Biochemist: How does a nanobody grip a largely helical surface where greasy side chains lie among amides and positive charges? The target is a putative bacterial pre-16S rRNA nuclease.

Its sequence: MKVLAVDYGSKRIGLAVGNSMTRVATPLGQFATGNIQEALAQILKRVGEFEIGHIVVGYPLHADGSPSRTCGQVDRFVNFLRKRIAVPVTLVDEKLSSVAAEEMSRDIPGDFRKRKTFLDALAAQVILQKYFEHS

The starting nanobody: QVKLQQSGGGLVQPGGSLRLSCAASESLSGFWVLGWYRQAPGNQRELVATILSDGITGYADSVKGRFTISRDNAKNTVYLQMNNLEPGDTAVYYCNLELFINDYDSDEYWGQGTQVTVSS

Folding the sequences together gives this model.
């Protein structure tokens, strides 16, 4: 089954696609979105293109498990998605996703600024890998 | 105040086709999202198809390849073309329109429902 991972932000979304059978996650990149409807359009486009059967969205909890300010934005976004996309949506704890992204970036030579840009692009891939580890 | 008038349901044999219509009482402008939902007896209501104001569409796996959502802006009408109907498609079908005021706030409207029955 094909799975789409979303790293939601108010101005950009990160996307990754993977197959739950192979458990391989491939980043699709980050895409500028000026509003929530542009984010929905990007997601629906990929759902059709890759025949997605499940969507996962990163959930940025604090280390103590309490919700961050960004969690409220994600909650509103997920509620918006669930009403308008006929594919199941699951939340994935981004705390572990951030750690995994840092580990993946260790093999990338270059300056800190280039690593940070790469980490931002990998966030959706990490979300998807975390999902595969617990499914 | 927008009203949604549905039409086009009925009784059809397996393998048949129907087209559902959802006509808005006013011209639609700005960002909007229209969804077709269905509810069979004893089941929860499920999203079947979605169309955005920019024309992007989405479908449930159970209807993909058989159903097509489309629109005619001149008539303020959204259609659901349903082909190769199966008994499992039997349900009351509803259209839902959301007209966005801003990024997250919207006015929501429901059509009255249209029965679709697929039986031999």
């Amino acid at each position: 089954m094909k799975v789409l991972a979303v790293d939601y932000g108010s101005k950009r979304i990160g996307l990754a696609v993977g197959n739950s059978m192979t458990r391989v996650a491939t980043p699709l990149g980050q895409f500028a979105t000026g509003n929530i409807q542009e984010a929905l359009a990007q997601i629906l486009k990929r759902v059709g293109e890759f025949e997605i059967g499940h969507i996962v969205v990163g959930y940025p909890l604090h280390a103590d498990g309490s919700p961050s300010r960004t969690c409220g934005q994600v909650d509103r976004f997920v509620n918006f998605l669930r009403k308008r996309i006929a594919v199941p949506v699951t939340l994935v704890d981004e705390k572990l996703s951030s750690v995994a992204a840092e580990e993946m970036s260790r093999d990338i030579p270059g300056d800190f600024r280039k690593r940070k840009t790469f980490l931002d692009a990998l966030a959706a891939q990490v979300i998807l890998q975390k999902y595969f580890e617990h499914s | 105040q927008v009203k949604l008038q549905q039409s086009g349901g009925g009784l059809v044999q397996p393998g048949g086709s129907l087209r559902l219509s959802c006509a808005a009482s006013e011209s639609l402008s700005g960002f909007w999202v229209l969804g077709w939902y269905r509810q069979a007896p004893g089941n929860q209501r499920e999203l079947v198809a979605t169309i955005l104001s920019d024309g992007i569409t989405g479908y449930a796996d159970s209807v993909k390849g058989r159903f097509t959502i489309s629109r005619d802006n001149a008539k303020n009408t959204v259609y659901l073309q349903m082909n190769n109907l199966e008994p499992g498609d039997t349900a009351v079908y509803y259209c839902n329109l959301e007209l966005f005021i801003n990024d997250y706030d919207s006015d929501e409207y429901w059509g009255q429902g249209t029965q679709v029955t697929v039986s031999s």

Structural biologist: It has to cover the nonpolar patches while giving any buried polar groups a partner. Every structure and binding outcome here is a computational prediction, not a measurement. Mutations are always in the binder, and numbering runs sequentially along each chain, without an antibody scheme.

Biochemist: The first step puts tyrosine in place of Phe31 in CDR1 and isoleucine in place of Asp103 in CDR3. What happens?

Structural biologist: The pair is computed to be strongly unfavorable. Phe31 rests against target Gln37, while Asp103 grazes target Asn35 and Ile36. The variant has no reliable pose, so the cause is unclear. The starting sequence remains the working design.

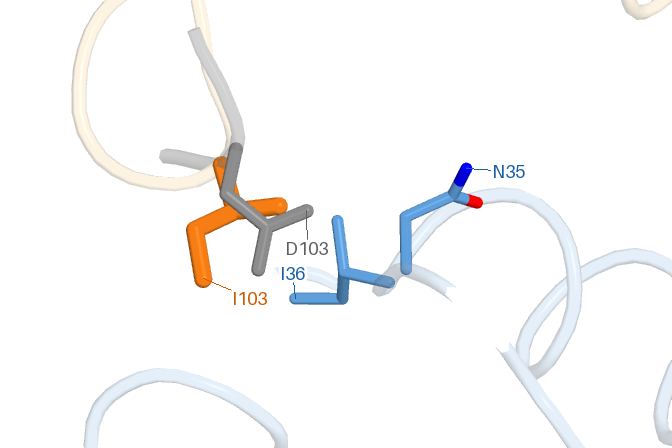
Isoleucine (orange) in place of Asp103 (gray) is overlaid on the earlier pose, with target Asn35 and Ile36 in blue. Dashes in these pictures mark polar contacts in a single prediction; a bond that most other predictions lack is treated as absent in the text.

Biochemist: What about glutamine in place of Val33 in CDR1 and aspartate in place of Ile101 in CDR3?

Structural biologist: That is computed to be highly favorable and becomes the working design. Gln33 keeps valine's contact with target Arg84 and adds a hydrogen bond to its backbone, which a hydrocarbon side chain cannot do. Position 101 has no steady contact before or after.

Elsewhere, binder Thr50 loses its bond to that backbone, the backbones of binder Asn102 and Asp103 gain bonds to target Gln37, and binder Tyr104 meets target Phe80. Neither mutation can take sole credit.

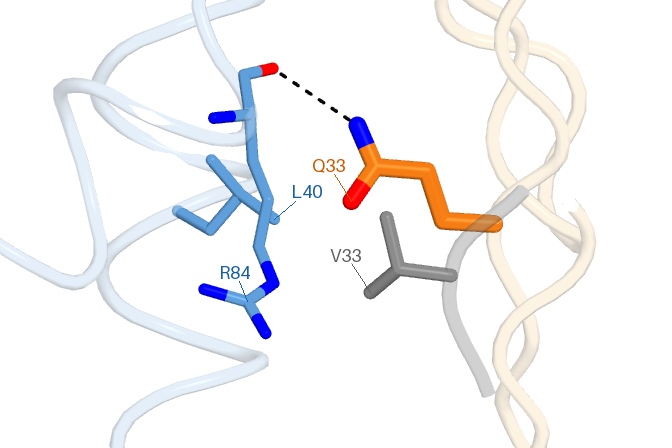
Glutamine in place of Val33 is shown with target Leu40 and Arg84.

Biochemist: And tryptophan in place of Ile56 in CDR2, with lysine in place of Asn102 in CDR3?

Structural biologist: This step is computed to be very unfavorable. Ile56 lies against target Ala41, Leu44 and Lys45, and Asn102 bonds to target Gln37 through its backbone. An indole may be too bulky here, but no dependable pose emerges to show it.

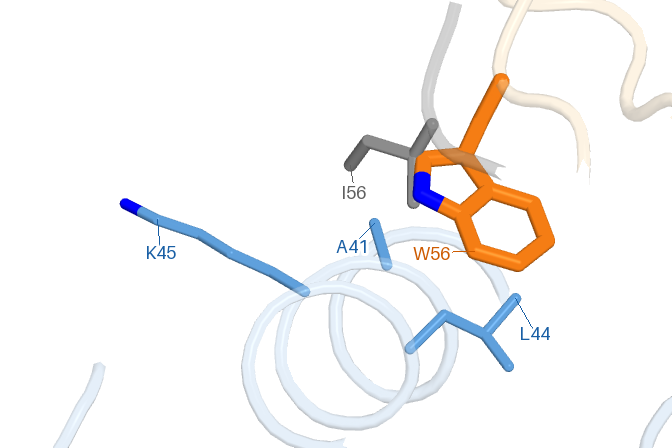
Tryptophan in place of Ile56 appears beside target Ala41, Leu44 and Lys45.

Biochemist: Suppose we have serine in place of Thr50 in CDR2, valine in place of Ile56 and glutamine in place of Asn102?

Structural biologist: Though conservative, the set is computed to be strongly unfavorable. Thr50 only brushes target Leu44 and Arg84. Trimming both it and Ile56 might loosen the fit around that leucine, although the new contacts are uncertain.

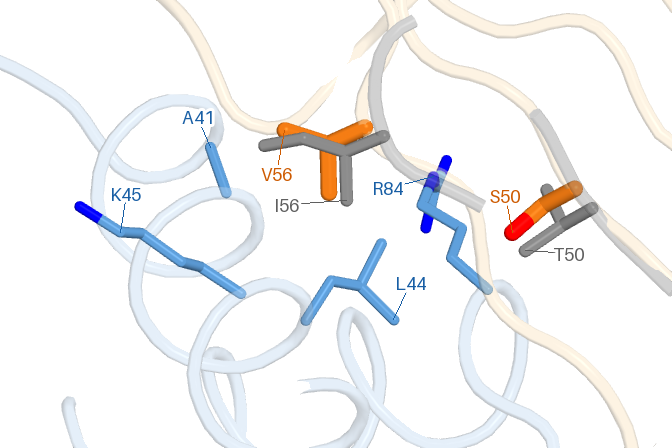
Valine in place of Ile56 and serine in place of Thr50 appear with target Ala41, Leu44, Lys45 and Arg84.

Biochemist: How about glutamate in place of both Thr50 and Tyr104, plus aspartate in place of Ser106 in CDR3?

Structural biologist: By a wide margin, that is computed to be unfavorable. Tyr104 covers target Ile36, Arg76 and Phe80, whereas Thr50 and Ser106 hardly reach the target. The variant cannot be placed confidently; nearby positive charges may not repay losing a ring and burying carboxylates.

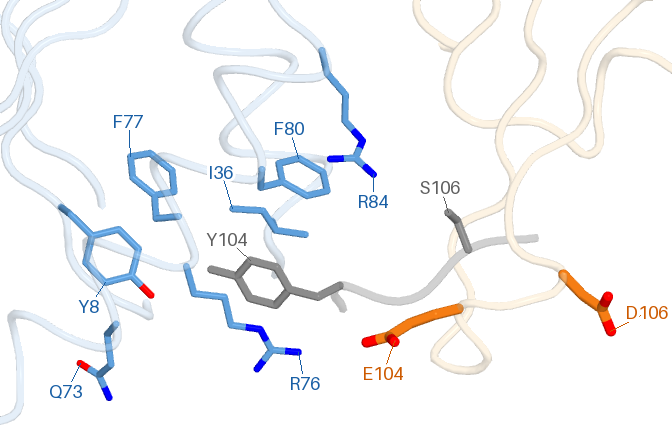
Glutamate in place of Tyr104 and aspartate in place of Ser106 are overlaid on the earlier pose near target Ile36, Arg76, Phe80 and Arg84.

Biochemist: Then phenylalanine in place of Thr50, glutamate in place of Asp54 in CDR2 and asparagine in place of Ser106?

Structural biologist: Together they are computed to be very unfavorable. All three original residues touch lightly, Asp54 at target Ala41. With no trustworthy new pose, those contacts don't explain the loss.

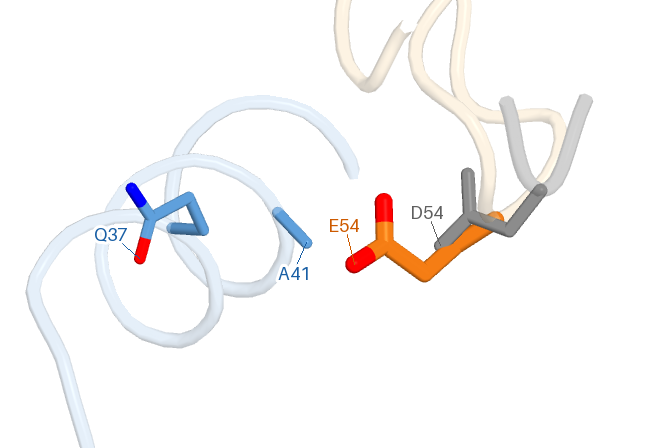
Glutamate in place of Asp54 is overlaid on the earlier pose beside target Gln37 and Ala41.

Biochemist: Within CDR3, what of leucine in place of Phe100 and lysine in place of Tyr104?

Structural biologist: The result is computed to be sharply unfavorable. Phe100 contacts target Gln37, and both rings lean on target Phe80. Losing that aromatic cluster is a plausible cause, though the variant's placement is unresolved.

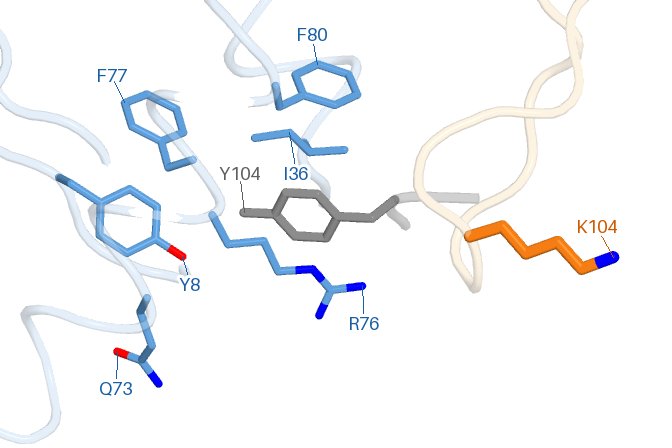
Lysine in place of Tyr104 is overlaid on the earlier pose near target Ile36, Arg76, Phe77 and Phe80.

Biochemist: What follows from phenylalanine in place of Trp32 in CDR1, with aspartate in place of Glu98 and asparagine in place of Leu99 in CDR3?

Structural biologist: This combination is computed to be favorable, and all three enter the working design. Positions 32 and 99 previously lack steady contacts; now Phe32 lies against target Gln37 and Asn99 hydrogen-bonds to it. Glu98 forms salt bridges with target Lys83 and Arg84, while the shorter Asp98 keeps only the latter.

Binder Phe100 gains contacts with target Ile36 and Leu40, plus a backbone bond to Gln37. Binder Phe31 and Asn102 lose their respective contact and bond with that glutamine, and binder Asp103 loses a bond to the backbone of target Ile36. The benefit may come from this whole rearrangement.

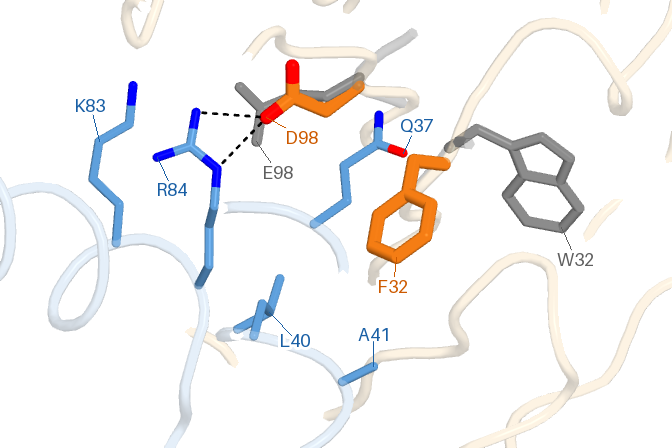
Aspartate in place of Glu98 and phenylalanine in place of Trp32 appear with target Gln37, Lys83 and Arg84.

Biochemist: And leucine in place of Phe32, phenylalanine in place of Tyr59 in CDR2 and arginine in place of Glu108 in CDR3?

Structural biologist: Those mutations are computed to be strongly unfavorable. Leu32 loses the contact with target Gln37, Arg108 loses the salt bridge to target Lys83, and position 59 still skims target Ala86. The pose shifts, taking binder Leu52 and Ile56 off target Ala41. Charge reversal near a lysine may contribute.

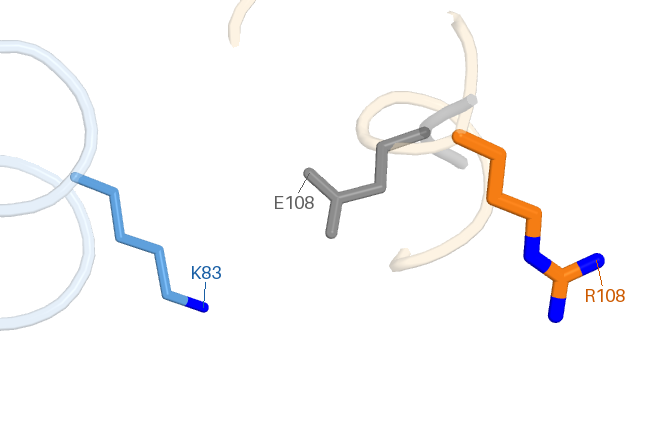
Arginine in place of Glu108 is shown with target Lys83.

Biochemist: In CDR2, what about valine in place of Leu52 and tryptophan in place of Gly58?

Structural biologist: That pair is computed to be unfavorable, heavily so. Leu52 spans target Leu40, Ala41 and Leu44, the last of which Gly58 just reaches. No convincing pose results; valine may fall short, or tryptophan may crowd the helix.

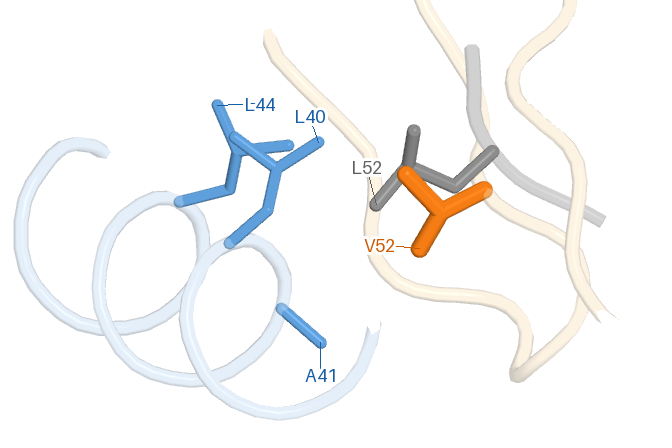
Valine in place of Leu52 appears beside target Leu40, Ala41 and Leu44.

Biochemist: Take asparagine in place of Asp98, glycine in place of Phe100 and valine in place of Asp103.

Structural biologist: The step is computed to be severely unfavorable. Phe100 touches target Ile36, Gln37, Leu40, Phe80 and Arg84, Asp98 pairs with that arginine, and Asp103 grazes target Arg76. The new arrangement is uncertain, but removing both ring and charge probably hollows out the interface.

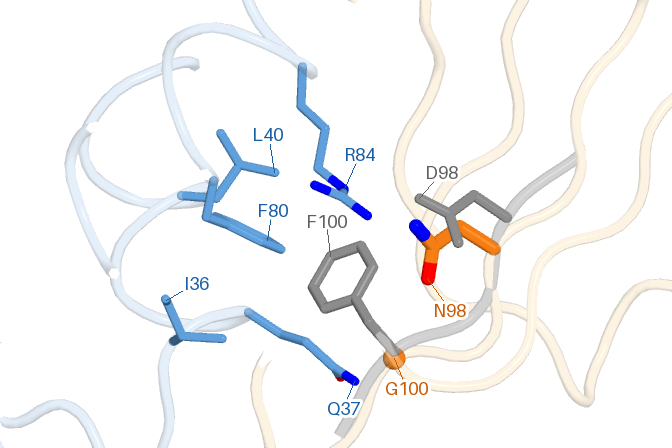
Glycine in place of Phe100 and asparagine in place of Asp98 appear with target Ile36, Gln37, Leu40, Phe80 and Arg84.

Biochemist: What of tyrosine in place of Ile56, proline in place of Gly58 and glutamate in place of Asp98?

Structural biologist: It is computed to be very unfavorable, with no settled pose. The original CDR2 residues sit by target Leu44, and Asp98 bridges to target Arg84. Glutamate makes that bridge in earlier designs, so tyrosine's bulk or proline's rigidity seems more suspect.

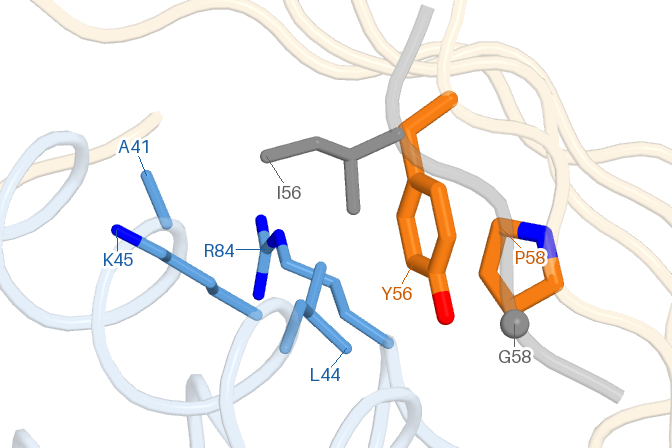
Tyrosine in place of Ile56 and proline in place of Gly58 appear with target Ala41, Leu44 and Lys45.

Biochemist: And threonine in place of Phe32, tyrosine in place of Thr50 and tryptophan in place of Tyr104?

Structural biologist: As a group, they are computed to be highly unfavorable. Phe32 meets target Gln37, Thr50 makes glancing contacts, and Tyr104 fits against target Ile36, Arg76, Phe77 and Phe80. Larger residues at 50 and 104 might not fit, but the new contacts cannot be assigned.

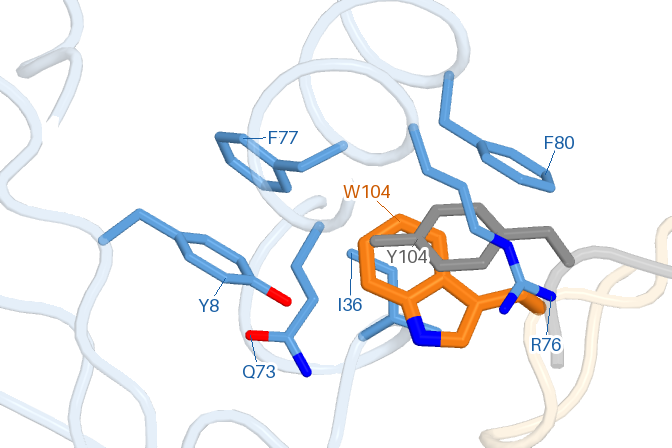
Tryptophan in place of Tyr104 is shown among target Ile36, Arg76, Phe77 and Phe80.

Biochemist: How do phenylalanine in place of Leu52 and valine in place of Phe100 fare?

Structural biologist: They are computed to be strongly unfavorable. Both original residues touch target Leu40, and the variant finds no reliable placement. Since both replacements are hydrophobic, shape probably matters too.

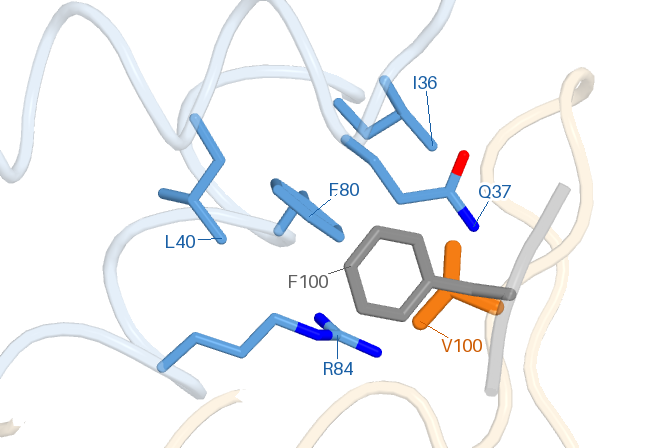
Valine in place of Phe100 appears with target Ile36, Gln37, Leu40, Phe80 and Arg84.

Biochemist: Consider glutamate in place of Gln33, phenylalanine in place of Tyr104 and isoleucine in place of Glu108.

Structural biologist: That change is computed to be deeply unfavorable, leaving the pose undetermined. Glutamate lacks the amide donor that Gln33 probably offers the backbone of target Arg84. Isoleucine cannot form a salt bridge to target Lys83, and phenylalanine drops the hydroxyl from the ring against target Phe80. Any of these could matter.

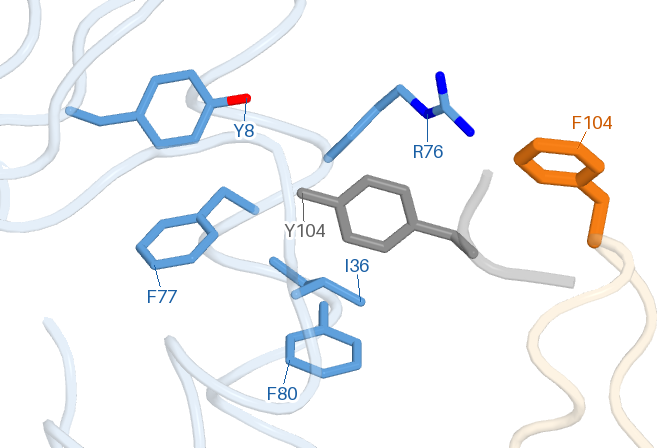
Phenylalanine in place of Tyr104 is overlaid on the earlier pose near target Tyr8, Ile36, Arg76, Phe77 and Phe80.

Biochemist: What about histidine in place of Phe32, tyrosine in place of Asp54 and leucine in place of Tyr104?

Structural biologist: This is computed to be unfavorable. His32 keeps the contact with target Gln37 and adds a hydrogen bond, position 54 remains peripheral, and Leu104 retains tyrosine's partners. Binder Asp105 gains a salt bridge to target Arg76, but binder Phe100 loses its backbone bond to target Gln37. These mixed changes don't clearly explain the decline.

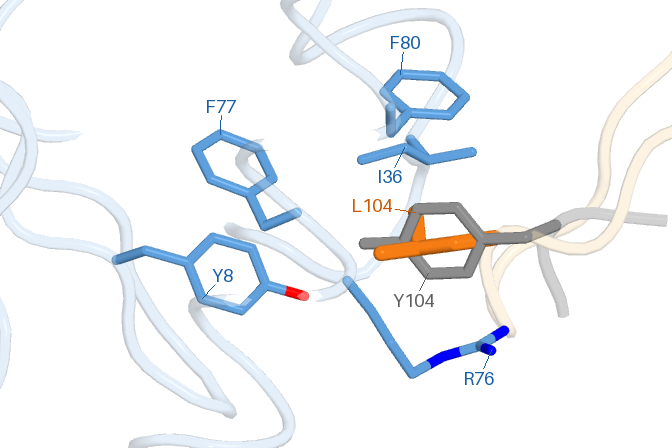
Leucine in place of Tyr104 is shown among target Ile36, Arg76, Phe77 and Phe80.

Biochemist: Which design comes out best?

Structural biologist: The one carrying Phe32, Gln33, Asp98, Asn99 and Asp101. Relative to the start it is computed to be highly favorable, with moderate confidence in its interface.

Its sequence: QVKLQQSGGGLVQPGGSLRLSCAASESLSGFFQLGWYRQAPGNQRELVATILSDGITGYADSVKGRFTISRDNAKNTVYLQMNNLEPGDTAVYYCNLDNFDNDYDSDEYWGQGTQVTVSS

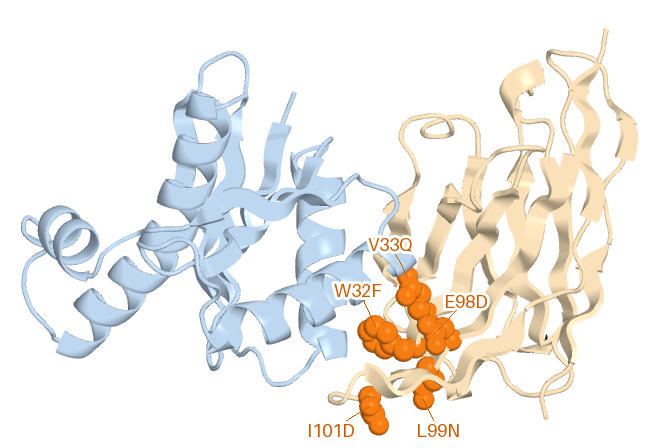
The whole complex shows the target in pale blue and the binder in pale orange, with side chains that differ from the start as orange spheres.

Biochemist: So what does this target want from a binder?

Structural biologist: The predictions favor aromatic Phe100 and Tyr104 over target Ile36 and Phe80, and aliphatic Leu52 and Ile56 against target Ala41 and Leu44. Around target Gln37, they favor the binder's Phe32 ring, Asn99 amide and Phe100 backbone. Acidic binder residues 98 and 108 pair with target Arg84 and Lys83, whose backbones bond to binder Gln33 and framework Tyr37, respectively. Framework Leu47 covers target Arg84 through Ala86.

They disfavor combinations that shrink Phe100, replace Tyr104, resize the CDR2 contact residues or remove those acids. Because every step changes several residues, each single-position preference remains an inference.